The starting design is an antibody Fv that sits across strands and loops of cytochrome c oxidase subunit 2. All structures and binding effects described here come from computer prediction, not from experiment.

Target: MKSRKWSAACGLAVIFLFANTTSSRAQDPEPKVIEIHAKKFAYEPAEITLHKGETYKLHLTSDDSPHSLRINALNLNAKMKAGEFNDVLLTPDQVGDFKADCGVYCGAGHKTMSMTVHVIQ

Starting design: VH: EVQLVESGPALVKPTQTLTLTCSFSGFSLGESFTRISWIRQPPGKALEWLALIRTFAGDSYITYSSSLKTRLTISKDTSKSQVVLTMTNMDPVDTATYYCARISILADLRKRRFDLWGRGTLVTVSS VL: QPVLTQPPSASGTPGQRVTISCSGSSSYIGYFGVSWYQQVPGTAPKLLIYGNNERPSGVPDRFSGSKSATSASLAISGLQSEDEADYYCAAADSSSSNKMVFGGGTKLTVL

Predicted structure:
């Protein structure tokens, strides 16, 4: 095993790591990460369950053409594009069952494209 | 009863095409972010990730290792609960134990992991 | 060049605490969770730690994990002779949750 070939990246990271030492906020937990894919004409997963007041990171992408995840009741309309992920934070402020749909015209099944978001206490 | 089993030839000649099958039971590719990966390990060397397949509404979505993508093809047969890996133009340096493994099906991706491994199958490439 | 760097070897005597590091960019280690695998020679890898610090059922509590923005660590306390194995870290890139990478592995010798 040759450990010396990858040490060059560590040298550059030392400078950036020293600059990042100010971010030692142990009381800020990292949010849960939920990966969501879109395609014509569905979301995966087809439903999720969230807790009111908890912050989530939505890790959004498309498996084909441009789409969006729109949840009007929760003030969200986030882009979903192939070949990249879009990370958005969501802190749901209402208990209930909400419909997410596509806010970008994506073809003939656009109106049927939906995902269910359950927010519980 | 949840398991993965690799099958395929133990010996392949240089330039031949390798076909490996991963048979799985106790879960479905069509549900809940389930992903199957192929991973290999040459004798005495490190694990090397090869490829991943997932299913979304009946369609397959595939990611390959960048260095090997021109030689790899992965597919599924949902009716047989199988994933098949094909690797072209085999060479003695491709001698390795080949594993299939499942990537976790949890709602929180920070907990992603290979939670289920097959026993592995040794493939020797020699004349 | 592996994107996750581990020392090629580590050693300890029975009863000691040993740590194994895994270094990488924050897009791998600091973004998603790190998992750790034990491989006894001739066997398949076995999951030891996931989500940086969680143990699956059946893994002894003398195995633990931690992380910072660019480094993860596996700790083995109360070292035993059966802990002699290869240890691998794994992570995914923040720009692609589909690609997993392994560290180069650490051979742990129990003296």
């Amino acid at each position: 095993m040759k450990s010396r070939k990858w040490s060059a990246a560590c040298g550059l990271a030392v400078i950036f790591l020293f600059a990042n030492t100010t971010s030692s906020r142990a009381q800020d937990p990292e949010p849960k990460v939920i990966e969501i894919h879109a395609k014509k004409f569905a979301y995966e997963p087809a439903e999720i369950t969230l807790h009111k007041g908890e912050t989530y990171k939505l890790h959004l992408t498309s498996d084909d053409s441009p789409h969006s995840l729109r949840i009007n009741a929760l003030n969200l309309n986030a882009k979903m594009k192939a070949g990249e992920f879009n990370d958005v934070l969501l802190t749901p402020d209402q208990v209930g069952d909400f419909k997410a749909d596509c806010g970008v015209y994506c073809g003939a099944g656009h109106k049927t494209m939906s995902m269910t978001v359950h927010v519980i206490q | 009863e949840v398991q993965l089993v690799e099958s395929g030839p133990a010996l392949v000649k240089p330039t031949q095409t390798l076909t490996l099958t991963c048979s799985f039971s106790g879960f479905s590719l069509g549900e809940s972010f389930t992903r199957i990966s192929w991973i290999r390990q040459p004798p005495g060397k490190a694990l090397e990730w090869l490829a991943l397949i997932r299913t979304f509404a009946g369609d397959s979505y595939i990611t390959y290792s960048s260095s090997l993508k021109t030689r790899l093809t992965i597919s599924k047969d949902t009716s047989k609960s199988q994933v098949v890996l094909t690797m072209t133009n085999m060479d003695p340096v491709d001698t390795a134990t080949y594993y299939c493994a499942r990537i976790s099906i949890l709602a929180d991706l920070r907990k992603r992991r290979f939670d289920l491994w097959g026993r592995g199958t040794l493939v020797t490439v020699s004349s | 060049q592996p994107v996750l760097t581990q020392p090629p070897s580590a050693s300890g005597t029975p009863g000691q605490r040993v740590t194994i590091s895994c270094s990488g960019s924050s897009s791998y280690i600091g973004y998603f969770g790190v998992s750790w695998y034990q491989q006894v020679p001739g066997t398949a890898p076995k999951l030891l730690i996931y989500g940086n610090n969680e143990r699956p059922s059946g893994v002894p509590d003398r195995f633990s994990g931690s992380k910072s923005a660019t480094s993860a660590s596996l700790a083995i306390s109360g070292l035993q002779s059966e802990d002699e194995a290869d240890y691998y870290c794994a992570a995914a890139d923040s720009s692609s949750s589909n690609k997993m990478v392994f560290g180069g592995g650490t051979k742990l010798t129990v003296l």

Numbering runs sequentially along each chain. Binder residues are marked heavy or light; all others are the target's. In CDR-H2, heavy F56 lies against H37, A38, K39, A42, Y43 and E44, flanked by salt bridges. CDR-H3 runs along E30 to V33, while CDR-L1 reaches K57, H59 and D87.

## Mutant 1

Heavy I105, in CDR-H3, has no stable target contact. What does I to Y at position 105 do to binding?

Prediction: Binding strengthens, and the mutation is kept. The tyrosine only grazes E35, and two contacts with E44 disappear elsewhere, so the contacts leave the gain unexplained.

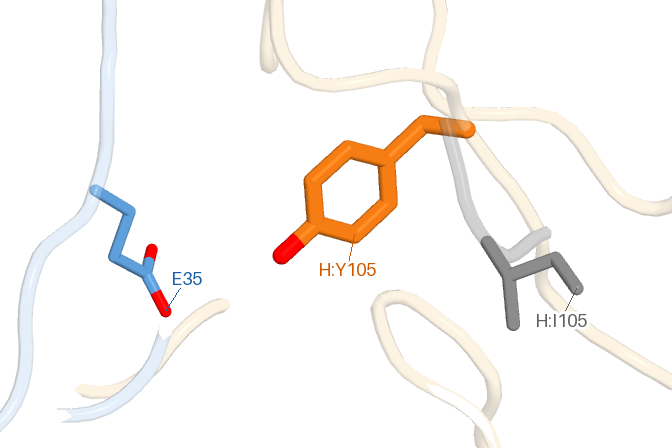
I to Y at heavy position 105 near E35, with the old side chain gray, the new orange and the target blue. Throughout, dashed lines are the polar contacts of just the one model drawn; some don't hold up in repeat predictions, and the text doesn't count them.

## Mutant 2

Heavy D59, in CDR-H2, forms a salt bridge with K39. Is there a penalty for D to L at position 59?

Prediction: Yes, a large one. Leucine hardly reaches K39, and heavy F56 loses its backbone hydrogen bond there. Contacts gained elsewhere apparently cannot replace the charge pair.

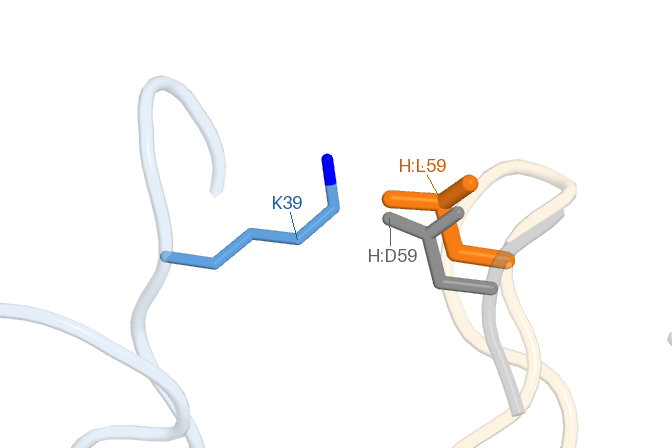
D to L at heavy position 59, with K39.

## Mutant 3

Heavy L109, in CDR-H3, rests on V33 and E35 and bonds backbone to backbone with V33. Light S97, in CDR-L3, now brushes F85. Could L to A at heavy position 109, with S to N at light position 97, weaken the interaction?

Prediction: Unlikely; they should strengthen it, and both carry forward. Alanine keeps the V33 contacts but leaves E35, while asparagine still brushes F85. Removing a greasy group from beside a charge may help, but neither mutation is tested alone.

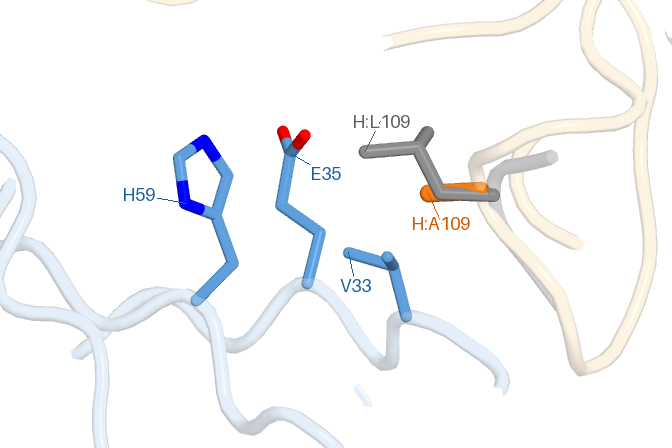
L to A at heavy position 109, with V33, E35 and H59.

## Mutant 4

Heavy R112, in CDR-H3, forms a salt bridge with E35. Light Y31, in CDR-L1, lies against K57 and H59 and hydrogen-bonds to H59 and D87. What follows from R to Y at heavy position 112 plus Y to H at light position 31?

Prediction: Binding becomes much weaker. The new tyrosine offers E35 only a hydrogen bond, and histidine holds only H59. Either loss could be responsible.

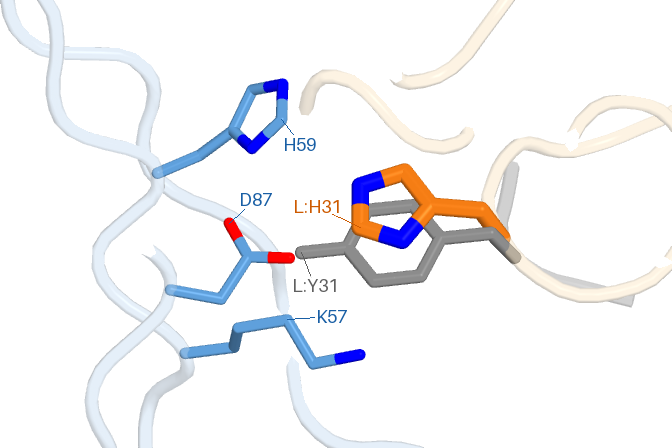
Y to H at light position 31, with K57, H59 and D87, the old binder overlaid on the new pose.

## Mutant 5

Heavy D108, in CDR-H3, leans on K32 and hydrogen-bonds to the V33 backbone. Does D to V at position 108 cost anything?

Prediction: Yes, a great deal. Valine only skims both residues, and heavy R110 slips off V33. Aspartate's hydrogen bond, which valine's side chain cannot make, probably positions the loop.

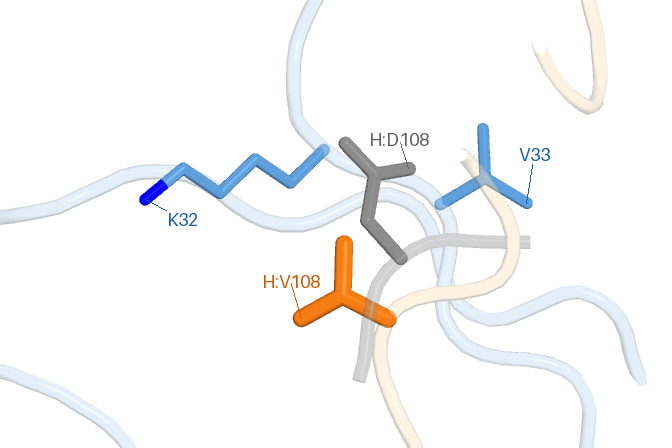
D to V at heavy position 108, with K32 and V33.

## Mutant 6

Heavy F33, in CDR-H1, touches P45. Heavy R110, in CDR-H3, lies along K32 and V33 and hydrogen-bonds to the E30 backbone. Could F to L at position 33 and R to S at position 110 loosen binding?

Prediction: Yes, they likely do. Leucine has no lasting contact and serine just grazes V33, suggesting that the smaller side chains fall short.

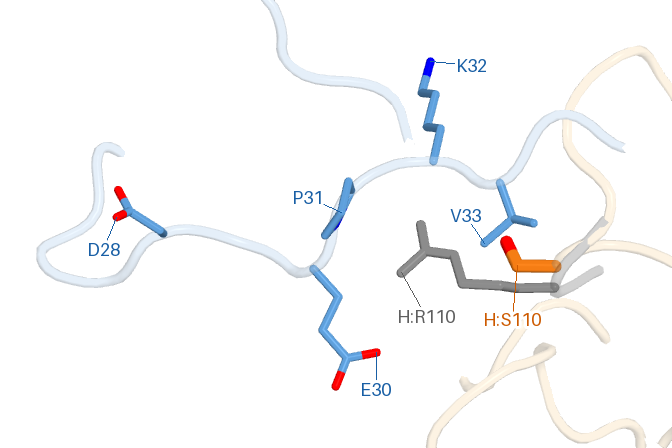
R to S at heavy position 110, with D28 and E30 to V33.

## Mutant 7

Heavy D59 pairs with K39, and heavy Y105 brushes E35. How do D to L at position 59 and Y to N at position 105 affect binding?

Prediction: It weakens sharply. Asparagine makes no stable contact. Leucine rests on K39 without complementing its charge, and heavy F56 again loses its backbone bond. Mutant 2 suggests the leucine alone could explain this.

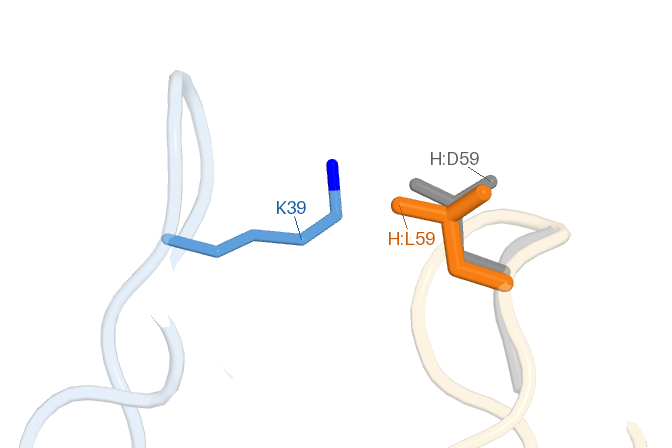
D to L at heavy position 59, beside K39.

## Mutant 8

Heavy R54, in CDR-H2, lies against H37, hydrogen-bonds to it and forms salt bridges with E44 and D63. Any penalty from R to L at position 54?

Prediction: Yes, a severe one. The binder cannot be placed reliably, so its new contacts are unknown. Leucine presumably suits this acidic patch poorly.

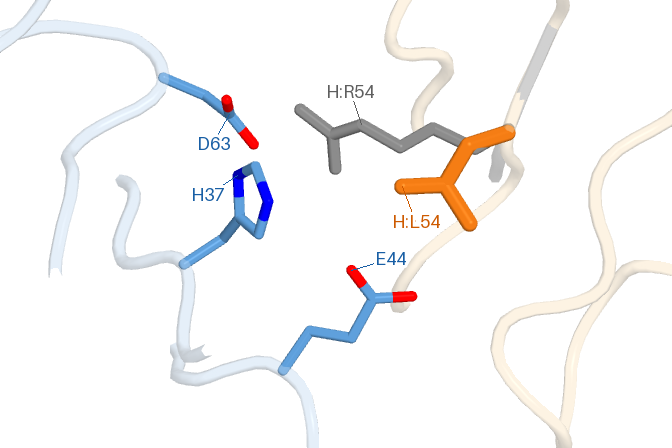
R to L at heavy position 54, overlaid on the earlier pose, with H37, E44 and D63.

## Mutant 9

Heavy A109 holds V33, and heavy R112 pairs with E35. Might A to V at position 109 and R to N at position 112 weaken the interaction?

Prediction: Yes, it likely weakens. Valine preserves both V33 contacts, whereas the short, neutral asparagine loses E35, making the missing salt bridge the likelier cause.

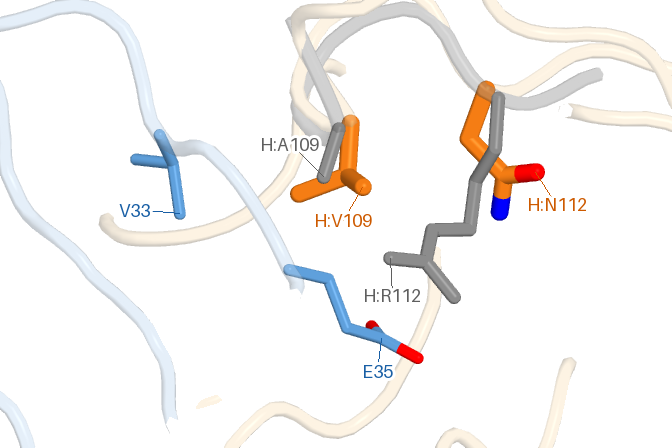
A to V at heavy position 109 and R to N at heavy position 112, with V33 and E35.

## Mutant 10

Heavy D59 pairs with K39, while heavy A109 sits on V33. What happens with D to N at position 59 and A to R at position 109?

Prediction: Binding becomes far weaker, and no trustworthy pose emerges. Asparagine gives up the charge, and arginine may crowd the V33 strand, but their effects cannot be separated.

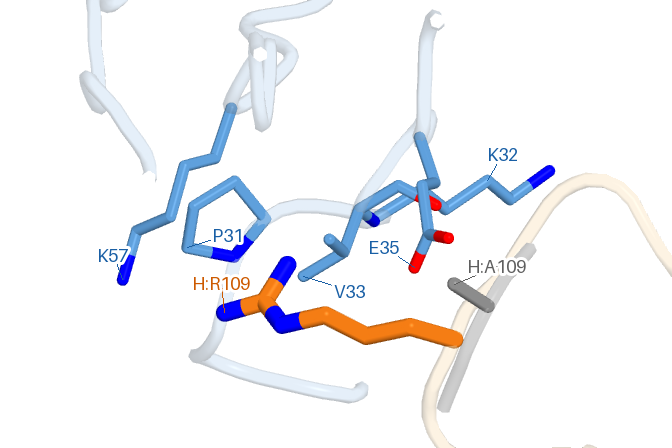
A to R at heavy position 109, overlaid on the earlier pose, with P31 to V33, E35 and K57.

## Mutant 11

Heavy R54 engages H37, E44 and D63, and light S96, in CDR-L3, grazes F85. Is there a price for R to G at heavy position 54 with S to A at light position 96?

Prediction: Yes, a steep one. Alanine still grazes F85, but glycine holds nothing, heavy R35 loses its salt bridge to E35, and heavy Y61 shifts from D63 to H37. Losing the arginine probably dominates.

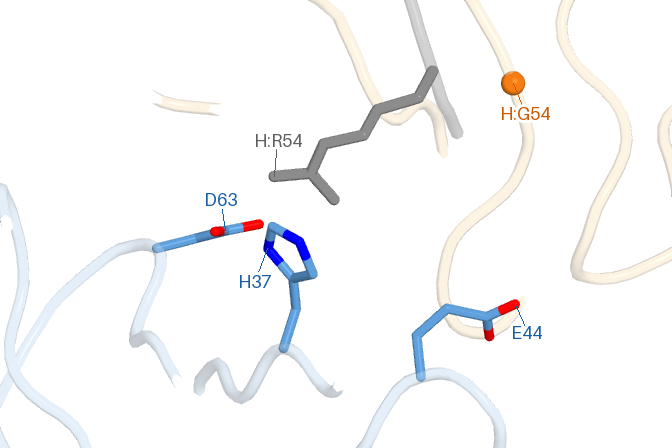
R to G at heavy position 54, with H37, E44 and D63.

## Mutant 12

Heavy R110 contacts E30, K32 and V33; light Y31 contacts K57, H59 and D87. Could R to S at heavy position 110 and Y to F at light position 31 impair binding?

Prediction: Yes, probably by a lot. Serine scarcely meets V33, and phenylalanine touches all three of its partners without hydrogen bonds. Both losses may contribute.

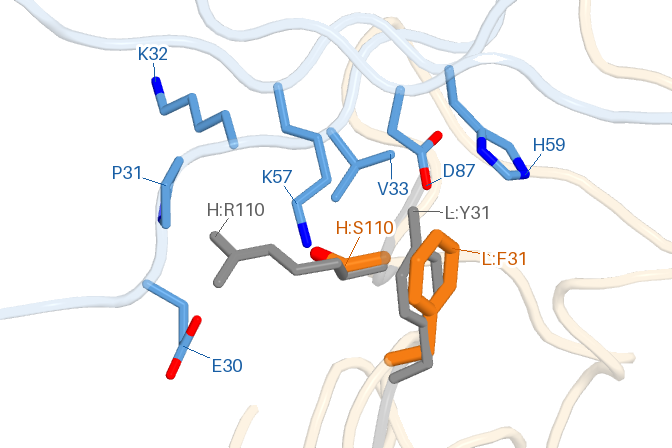
Y to F at light position 31 and R to S at heavy position 110, with E30 to V33, K57, H59 and D87.

## Mutant 13

Heavy G30, in CDR-H1, has no lasting contact, while light Y31 touches K57 and bonds to H59 and D87. What comes of G to A at heavy position 30 and Y to M at light position 31?

Prediction: Binding is about unchanged, and the best design so far stays. Alanine adds no contact, and methionine settles against V33, K57 and H59. Its extra packing may offset the lost hydrogen bonds.

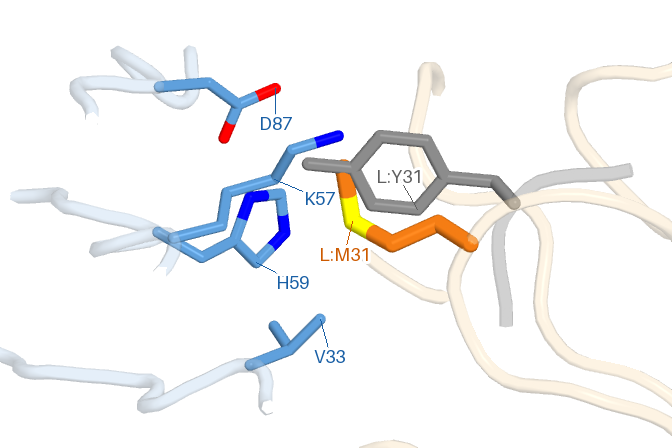
Y to M at light position 31, with V33, K57, H59 and D87.

## Mutant 14

Heavy R110 stretches over K32 and V33 to the E30 backbone. Any penalty from R to S at position 110 alone?

Prediction: Yes, a penalty. Serine retains only V33, probably for lack of reach. This could account for mutant 6, and it suggests that phenylalanine deepens the loss in mutant 12.

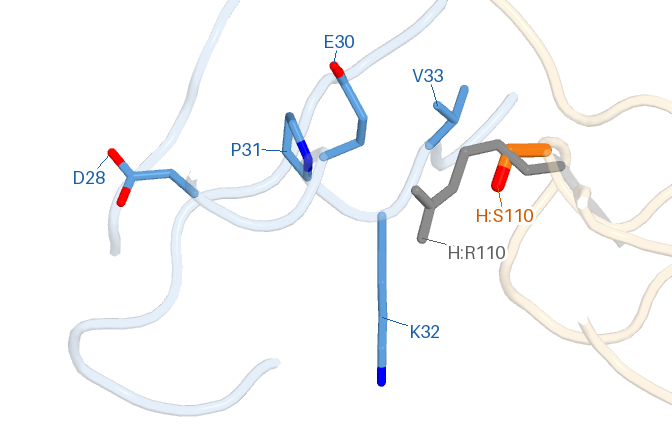
R to S at heavy position 110, beside D28 and E30 to V33.

## Mutant 15

Heavy R54 holds H37, E44 and D63, and light N98, in CDR-L3, hydrogen-bonds to E35. Could R to Q at heavy position 54 and N to K at light position 98 weaken the interaction?

Prediction: Yes, greatly. Lysine gains a salt bridge to E35 and rests on F85, but glutamine makes no stable contact. The new pair apparently cannot repay the arginine's loss.

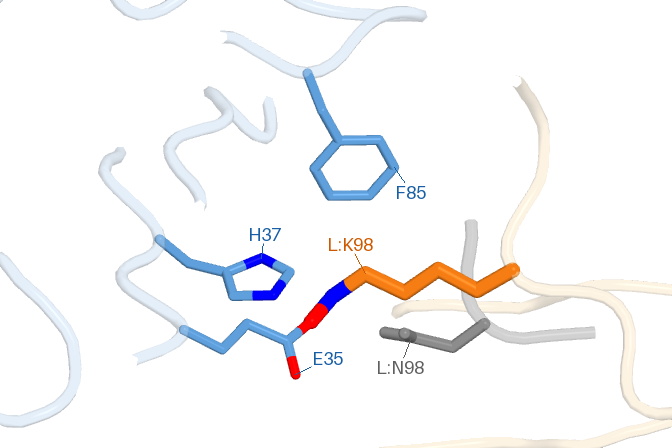
N to K at light position 98, with E35, H37 and F85.

## The final design

Mutant 3 is the best overall, predicted to bind far better than the start. It carries I to Y at heavy position 105, L to A at heavy position 109 and S to N at light position 97.

Final design: VH: EVQLVESGPALVKPTQTLTLTCSFSGFSLGESFTRISWIRQPPGKALEWLALIRTFAGDSYITYSSSLKTRLTISKDTSKSQVVLTMTNMDPVDTATYYCARISYLADARKRRFDLWGRGTLVTVSS VL: QPVLTQPPSASGTPGQRVTISCSGSSSYIGYFGVSWYQQVPGTAPKLLIYGNNERPSGVPDRFSGSKSATSASLAISGLQSEDEADYYCAAADSSSNNKMVFGGGTKLTVL

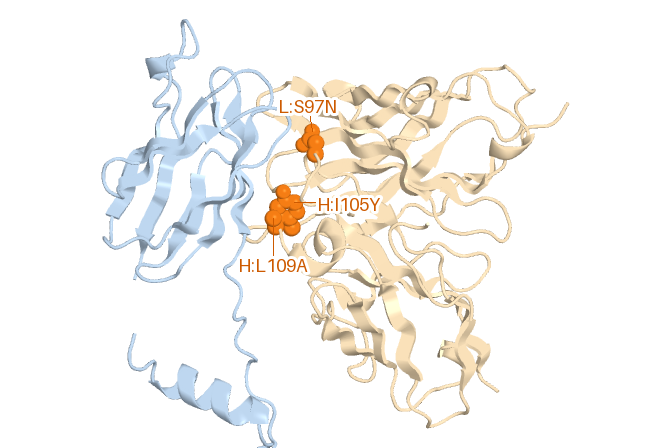
The final complex, with the target pale blue, the binder pale orange and the changed side chains as orange spheres.

The predictions favor matched charges around heavy F56, itself never varied: arginine at heavy 54 for E44 and D63, aspartate at heavy 59 for K39, and probably arginine at heavy 112 for E35. Along E30 to V33, they favor a hydrogen-bonding aspartate at heavy 108, a long arginine at heavy 110 and, less certainly, a small residue at heavy 109. Tyrosine is preferred to isoleucine at heavy 105. Light 31 appears to accept tyrosine or methionine, whereas histidine and phenylalanine occur only in much poorer mutants. Above all, the predictions discourage replacing the charged contact residues with neutral ones, whether greasy or polar.